Designing a nanobody against an HTH LytTR-type domain from Runella

Our target is the HTH LytTR-type domain-containing protein from Runella sp., or possibly one domain of it: MNSFVTPLLNTAFPNYLSVLGGRHKIRFDEITLIEGQRNYTLFKCIDATQILTSKSLSWYQKCLPPYLFRVHKSYFVNLTFIVAFDGETIQLANGQRVVVSRRRRSAVRRLVRLS

Our starting nanobody, numbered sequentially like the target, is: QVQLQESGGGLVQAGGSLRLSCAASGNTSNIYYRGWYRQAPGKEREFVAGILSRGYTNYADSVKGRFTISRDNAKNTVYLQMNSLKPEDTAVYYCAVLVLINPVLGIGKAYWGQGTQVTVSS

Backbone model:
């Protein structure tokens, strides 16, 4: 980039995800990890905020920006918060570790190497 | 193209304090996150503290109330004030930053310092 930095949320997606019937708004660019738990989804944010919703992980997939990337049947990670990847496990900026499913490891490696 | 230089490590007795510094140089305008991590012998590197460019801070549970992260934007430097040190805090401490490379594709890159040793004697 040789001019001004464009904000992460200056894309075709809204700046936030509205959950719990509109009572909570979660900034996409501050989500680090989205975890599926059977019929529930847990959103984890960089400021340690956690929001549990009653929808499954797959329900959210179509409304997420591409940098919230599915790395496992149970996890989406924010690619911009990856600090390390050893080929199997992602370390996120806030210390969380996320296992990448075997079939997704090559894709994650390519995404991390592009940076 | 960011270079990081940590300083402030050393030997200190339990209960003591140290202040770590991490100065960033190079193309620093797109840093959105700065963090401290540590690695003890035989253990995996673990998160200690982080600060988002918007000012939010986050801490590992093992250091909350004892460690404080702060920054000086004019000096491109992040600090870790470590109080009430315990032998369990003994580790090599690493600074890391996240730099936004492509905001449309969500591409960021992590840069790491070389580390500074902190040894807490009992």
């Amino acid at each position: 980039m040789n001019s001004f930095v464009t904000p992460l949320l200056n894309t075709a997606f809204p700046n936030y995800l509205s959950v719990l019937g509109g009572r909570h708004k979660i900034r996409f660019d501050e989500i680090t990890l989205i975890e599926g738990q059977r019929n529930y989804t847990l959103f984890k944010c960089i400021d340690a905020t956690q929001i549990l919703t009653s929808k499954s992980l797959s329900w959210y997939q179509k409304c997420l920006p591409p940098y919230l990337f599915r790395v496992h049947k149970s996890y989406f990670v924010n690619l911009t918060f990856i600090v390390a990847f050893d080929g199997e496990t992602i370390q996120l900026a806030n210390g969380q570790r996320v296992v990448v499913s075997r079939r997704r490891r090559s894709a994650v490696r390519r995404l991390v190497r592009l940076s | 193209q960011v270079q990081l230089q940590e300083s402030g490590g050393g030997l200190v007795q339990a209960g003591g304090s140290l202040r770590l510094s991490c100065a960033a140089s190079g193309n620093t305008s797109n840093i959105y996150y700065r963090g401290w991590y540590r690695q003890a012998p035989g253990k995996e590197r673990e998160f200690v503290a982080g600060i988002l460019s918007r000012g939010y801070t986050n801490y590992a549970d093992s250091v909350k109330g004892r460690f404080t992260i702060s920054r000086d934007n004019a000096k491109n430097t992040v600090y870790l004030q470590m109080n009430s040190l315990k032998p369990e805090d003994t580790a090599v401490y690493y600074c890391a930053v996240l730099v936004l490379i492509n905001p449309v594709l969500g591409i960021g890159k992590a840069y790491w310092g070389q580390g500074t040793q902190v040894t807490v004697s009992s």

None of these binders has been made or tested, so every structure and outcome is a prediction.

We begin with R54I, in the binder's CDR2, and it comes out behind in the prediction. The arginine forms a salt bridge with target E30, although it also lies near the like charge of target R27. Isoleucine only grazes the target's M1 and N2, and binder Y33 loses its packing against target I46. The salt bridge appears to be worth the nearby repulsion.

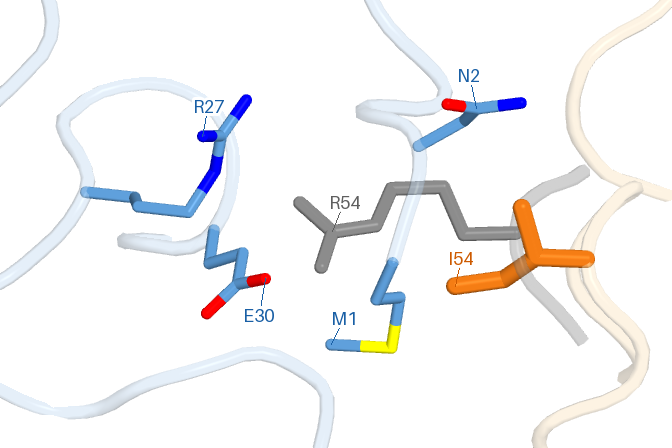
R54I with target M1, N2, R27 and E30; in the close-ups, the old side chain is gray, the new one orange and the target's residues blue. In every panel, a dashed line is a polar contact in that particular model; the text goes by what most predictions agree on, which may be fewer bonds.

Next, G108Y in CDR3 ranks lower than the incumbent, our best design so far, which is still the starting sequence. The glycine's backbone hydrogen-bonds to target S115. The tyrosine rests against target L9 instead, with the binder in a different pose, so the original arrangement probably has no room for such a ring.

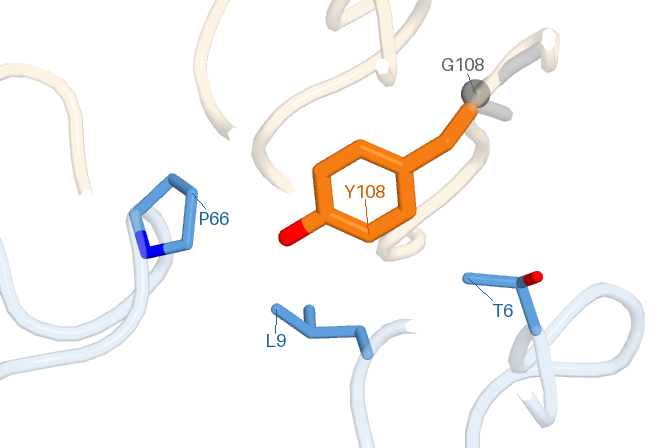
G108Y with target T6, L9 and P66, the old binder laid onto the new pose.

With Y33F, in CDR1, the modelled interaction gets weaker. The tyrosine packs against target I46 and A93 and hydrogen-bonds to the A93 backbone. Phenylalanine keeps the packing but lacks that bond, while binder N58 gains one to the backbone of target I46. The hydroxyl may contribute through its bonding or simply its extra reach.

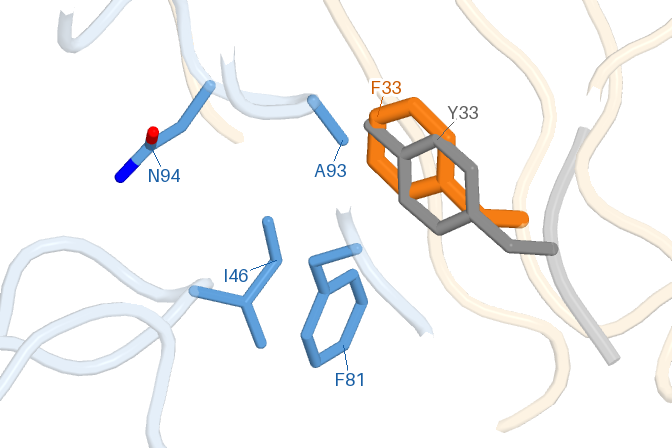
Y33F with target I46, F81, A93 and N94.

At the same position, Y33I brings a large predicted loss. No reliable pose emerges, so we have no new contacts to inspect. A shorter, branched side chain plausibly cannot span target I46 and A93 as a ring does.

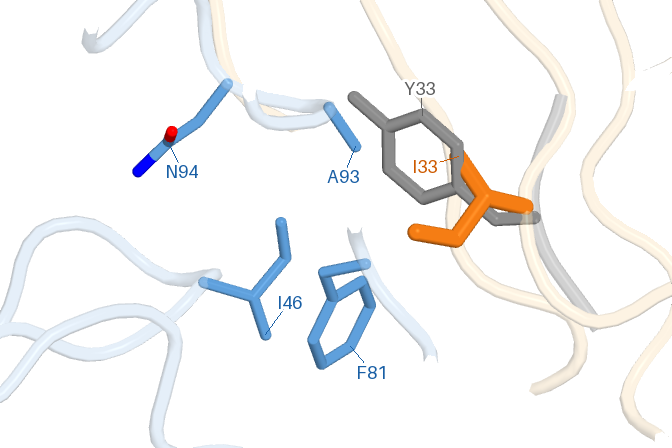
Y33I laid onto the earlier design's pose, with target I46, F81, A93 and N94.

One residue earlier we try Y32N, and predicted affinity decreases. The tyrosine lies against target T80 and F81 and hydrogen-bonds to the T80 backbone, whereas asparagine makes no lasting contact. The pose shifts and binder L100 settles against T80, which in this setting seems too little to replace the ring.

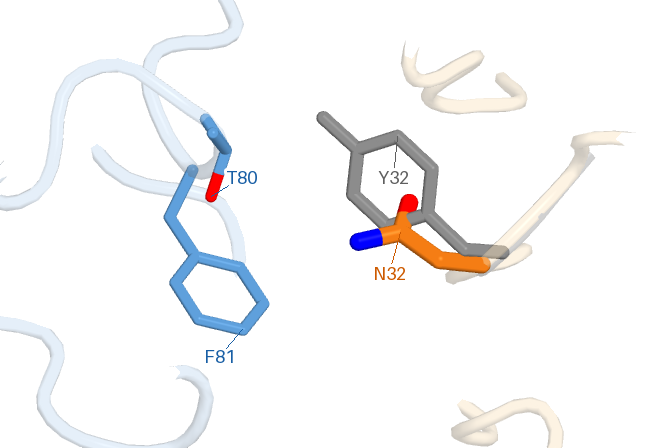
Y32N with target T80 and F81.

Back in CDR3, L98T ranks far lower. The leucine sits against target F81 and V83, a hydrophobic patch well suited to it. With the smaller, more polar threonine, the binder has no dependable placement, which suggests that covering this patch helps anchor it.

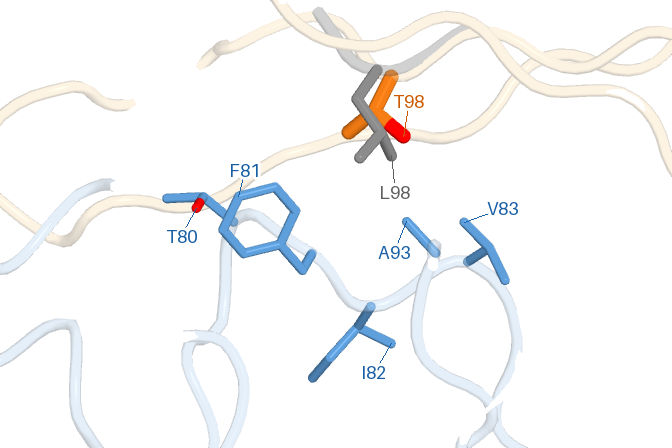
L98T with target T80, F81, I82, V83 and A93.

Now we pair L98W with K109H, and the design falls far behind in the prediction. In the incumbent, the leucine touches target F81 and V83, and the lysine touches target S115. The variant's pose is uncertain, and this design alone cannot divide the blame between the changes.

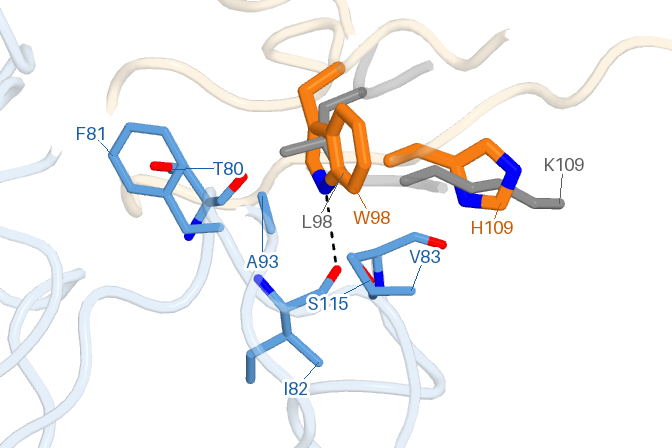
L98W and K109H with target T80, F81, I82, V83, A93 and S115.

Y33G makes the modelled interaction much weaker. Glycine removes the whole side chain that meets target I46 and A93, and no trustworthy pose remains. As with isoleucine, the likely problem is the missing ring.

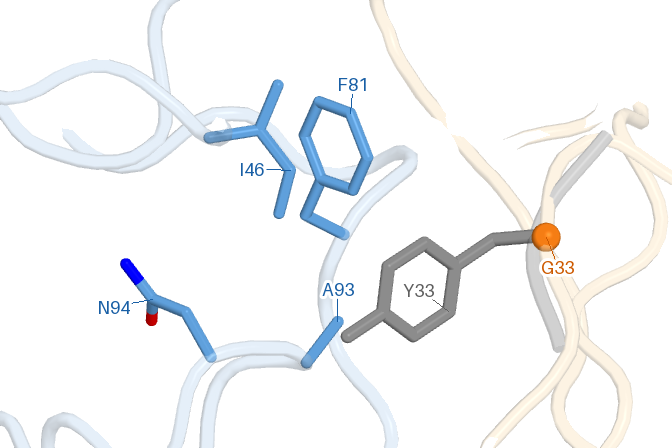
Y33G laid onto the earlier design's pose, with target I46, F81, A93 and N94.

In CDR2, Y56T gives a predicted gain. Threonine packs against target D47 just as tyrosine does, so the differences lie elsewhere. Binder R54 adds a salt bridge with target D29, binder N58 hydrogen-bonds to the backbone of target I46, and binder Y37 packs against target A93, while binder W112 loses its bond to the backbone of target V83. Perhaps the smaller residue lets its neighbours settle closer. We carry T56 forward in the new incumbent.

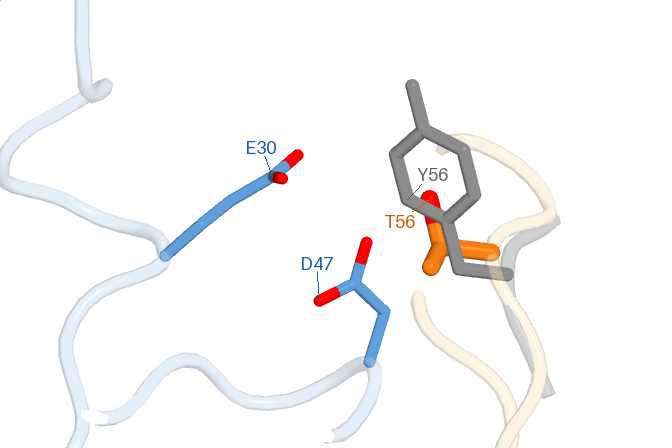
Y56T with target E30 and D47.

G106N, in CDR3, leaves predicted affinity about the same. The glycine only brushes target Y67, L79 and T80, and the asparagine packs against Y67. That added contact brings no evident benefit, so we keep the incumbent.

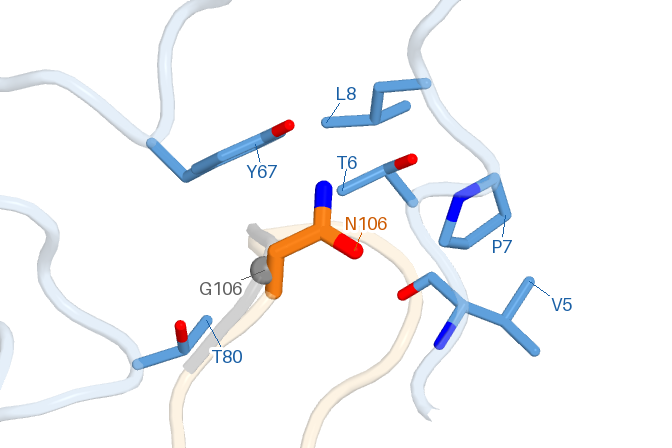
G106N with target V5, T6, P7, L8, Y67 and T80.

Now take L98W on its own: predicted affinity decreases sharply. Tryptophan still reaches target V83, adds packing against A93 and hydrogen-bonds to the I82 backbone, but it gives up the leucine's contact with target F81. Binder Y33 picks up F81 and loses its bond to target A93. Despite the new contacts, the bulky ring appears to fit this patch poorly.

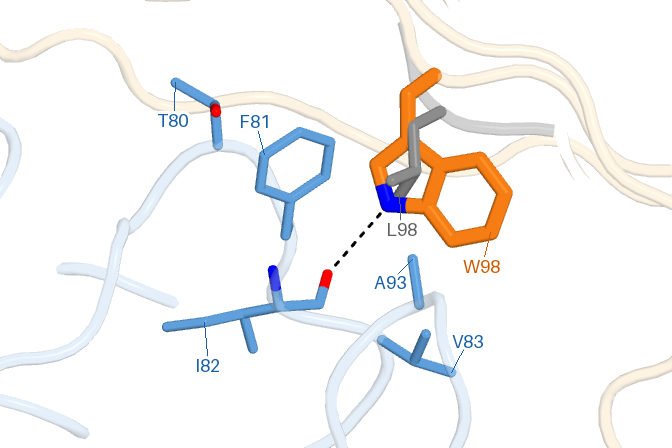
L98W with target T80, F81, I82, V83 and A93.

Combining L98T with P103N, also in CDR3, ranks far below the incumbent. Threonine merely skims target T80 and V83, and asparagine loses the proline's faint contact with target F4, V5 and L9. Again binder Y33 gains target F81 and loses its bond to A93. Given the earlier result for L98T alone, position 98 is the likelier cause.

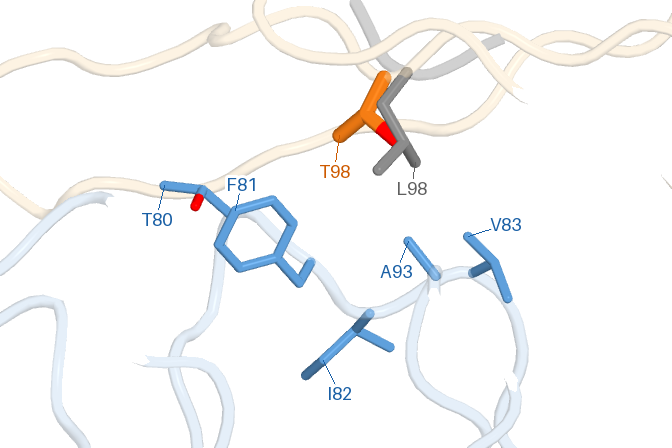
L98T with target T80, F81, I82, V83 and A93.

For L98H together with P103M, we see a large predicted loss. Histidine retains packing against target F81 and V83 and even hydrogen-bonds to the T80 backbone, while methionine hardly reaches target L8. Binder Y32 and Y33 gain contact with F81, but Y33 loses its bond to target A93 and binder Y37 its packing there. A polar ring may suit the hydrophobic patch badly, though we cannot separate the two changes.

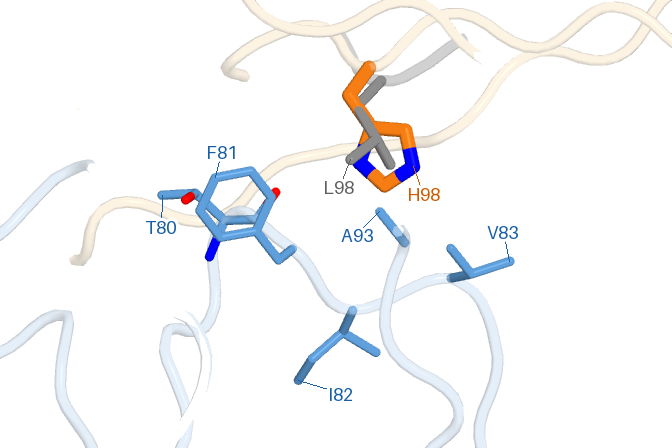
L98H with target T80, F81, I82, V83 and A93.

When R54Q joins L98Y, the modelled interaction gets far weaker, and no convincing pose is found. Neutral glutamine cannot keep the arginine's salt bridges to target D29 and E30, and tyrosine puts a large ring where leucine meets target F81 and V83. Either change, or both, could be responsible.

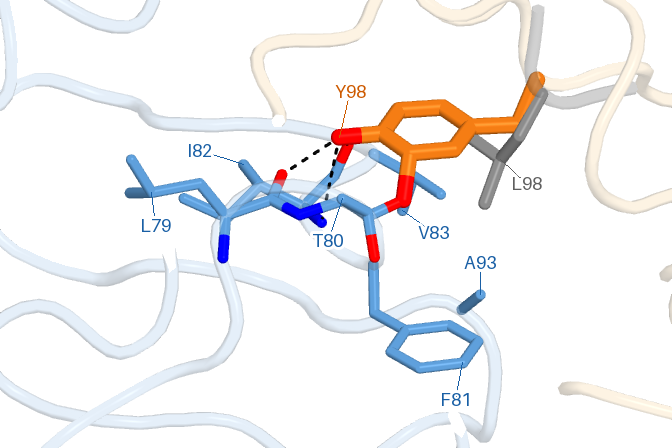
L98Y with target L79, T80, F81, I82, V83 and A93.

We return to position 108 with G108S, which comes out ahead in the prediction. In the incumbent, the glycine has only a glancing contact with target S115. With serine, the backbone hydrogen bond we saw at the start is back. A small side chain may steady the loop without the crowding we suspected for tyrosine. S108 joins T56 in the new incumbent.

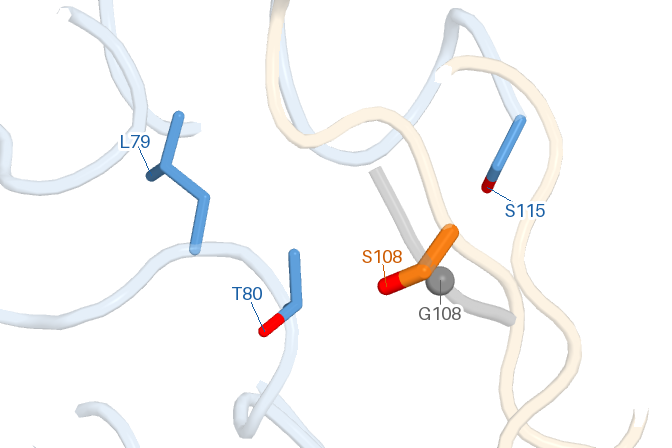
G108S with target L79, T80 and S115.

Y33W ranks about level with that design. Tryptophan keeps the packing against target I46 and A93 and drops the hydrogen bond to the A93 backbone. So that bond seems dispensable when the ring is larger, perhaps because extra surface compensates. The incumbent keeps its tyrosine.

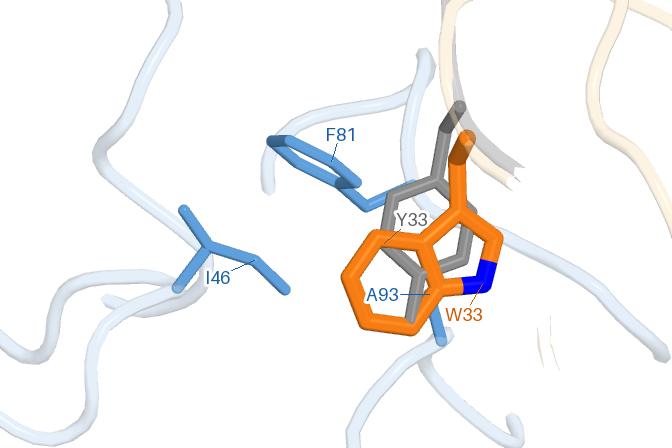
Y33W with target I46, F81 and A93.

Next we combine Y32N with A110V in CDR3, and predicted affinity increases. Both positions actually loosen their contacts: asparagine gives up the tyrosine's bond and packing at target T80, and valine only grazes target V83, where alanine packs. Meanwhile, binder S108 now packs against T80 and hydrogen-bonds to its backbone, and binder Y33 gains target F81 while losing its bond to A93. Binder R45 loses its backbone bond to target R97, and binder W112 its packing against V83.

Remember that Y32N alone ranks lower in the starting sequence. Here S108 may take over at target T80, but the background differs and A110V is never tried alone, so neither change gets individual credit. Both pass into the new incumbent.

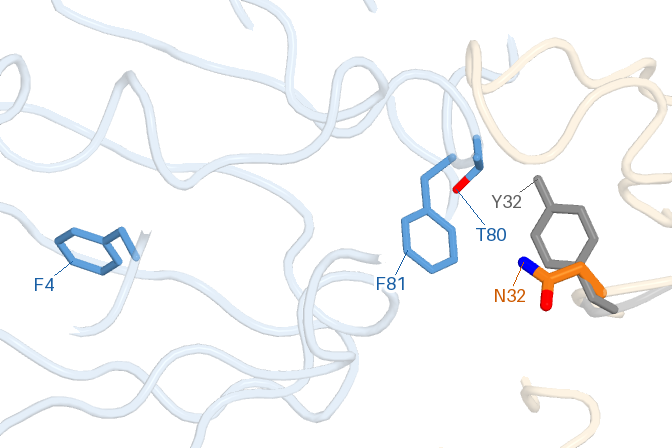
Y32N with target F4, T80 and F81.

N58D, in CDR2, makes little difference to the prediction. Asparagine packs against target I46 and hydrogen-bonds to its backbone, whereas aspartate lies against target D47. Binder Y37 gains packing against target A93, and binder F47 loses it at target A93 and G95. The contacts do not explain why this is tolerated, and we keep N58.

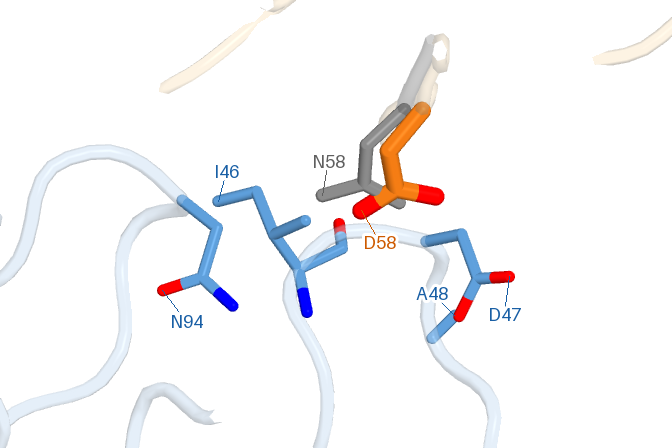
N58D with target I46, D47, A48 and N94.

Our best design overall therefore carries Y32N, Y56T, G108S and A110V. It ranks far higher than the start, with a confidently predicted interface: QVQLQESGGGLVQAGGSLRLSCAASGNTSNINYRGWYRQAPGKEREFVAGILSRGTTNYADSVKGRFTISRDNAKNTVYLQMNSLKPEDTAVYYCAVLVLINPVLGISKVYWGQGTQVTVSS

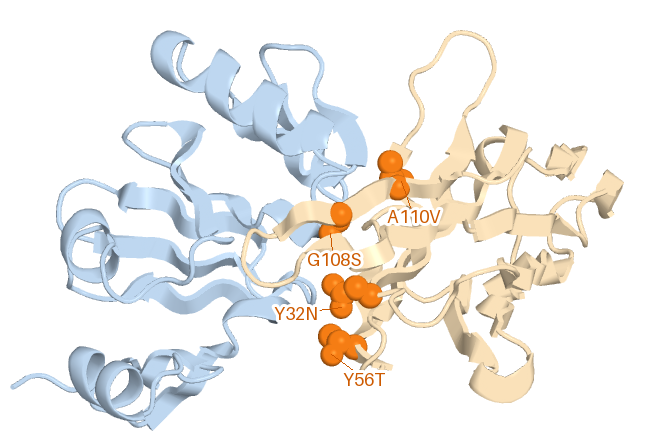
The whole final complex, with the target pale blue, the binder pale orange and the side chains that differ from the start as orange spheres.

So what does this target want? The predictions favor covering its hydrophobic residues I46, F81, V83 and A93 with side chains of suitable shape. That means leucine at binder position 98, where every replacement tried, alone or paired, ranks far lower, and a large aromatic at 33, either tyrosine or tryptophan. Binder L52 and the framework residues Y37 and F47 support this core in the model, though none is varied here.

Around the core, the predictions favor arginine at binder position 54 facing target E30, threonine at 56 beside target D47, and serine at 108, reaching target T80 and S115. Binder E44 also keeps its salt bridge with target R97. N32 and V110 are supported only as a pair in this background. The things to avoid are bulky or polar replacements at 98, loss of the ring at 33, loss of the charge at 54 and a large ring at 108. And an added contact is no guarantee of a predicted gain, especially when it displaces one at the core.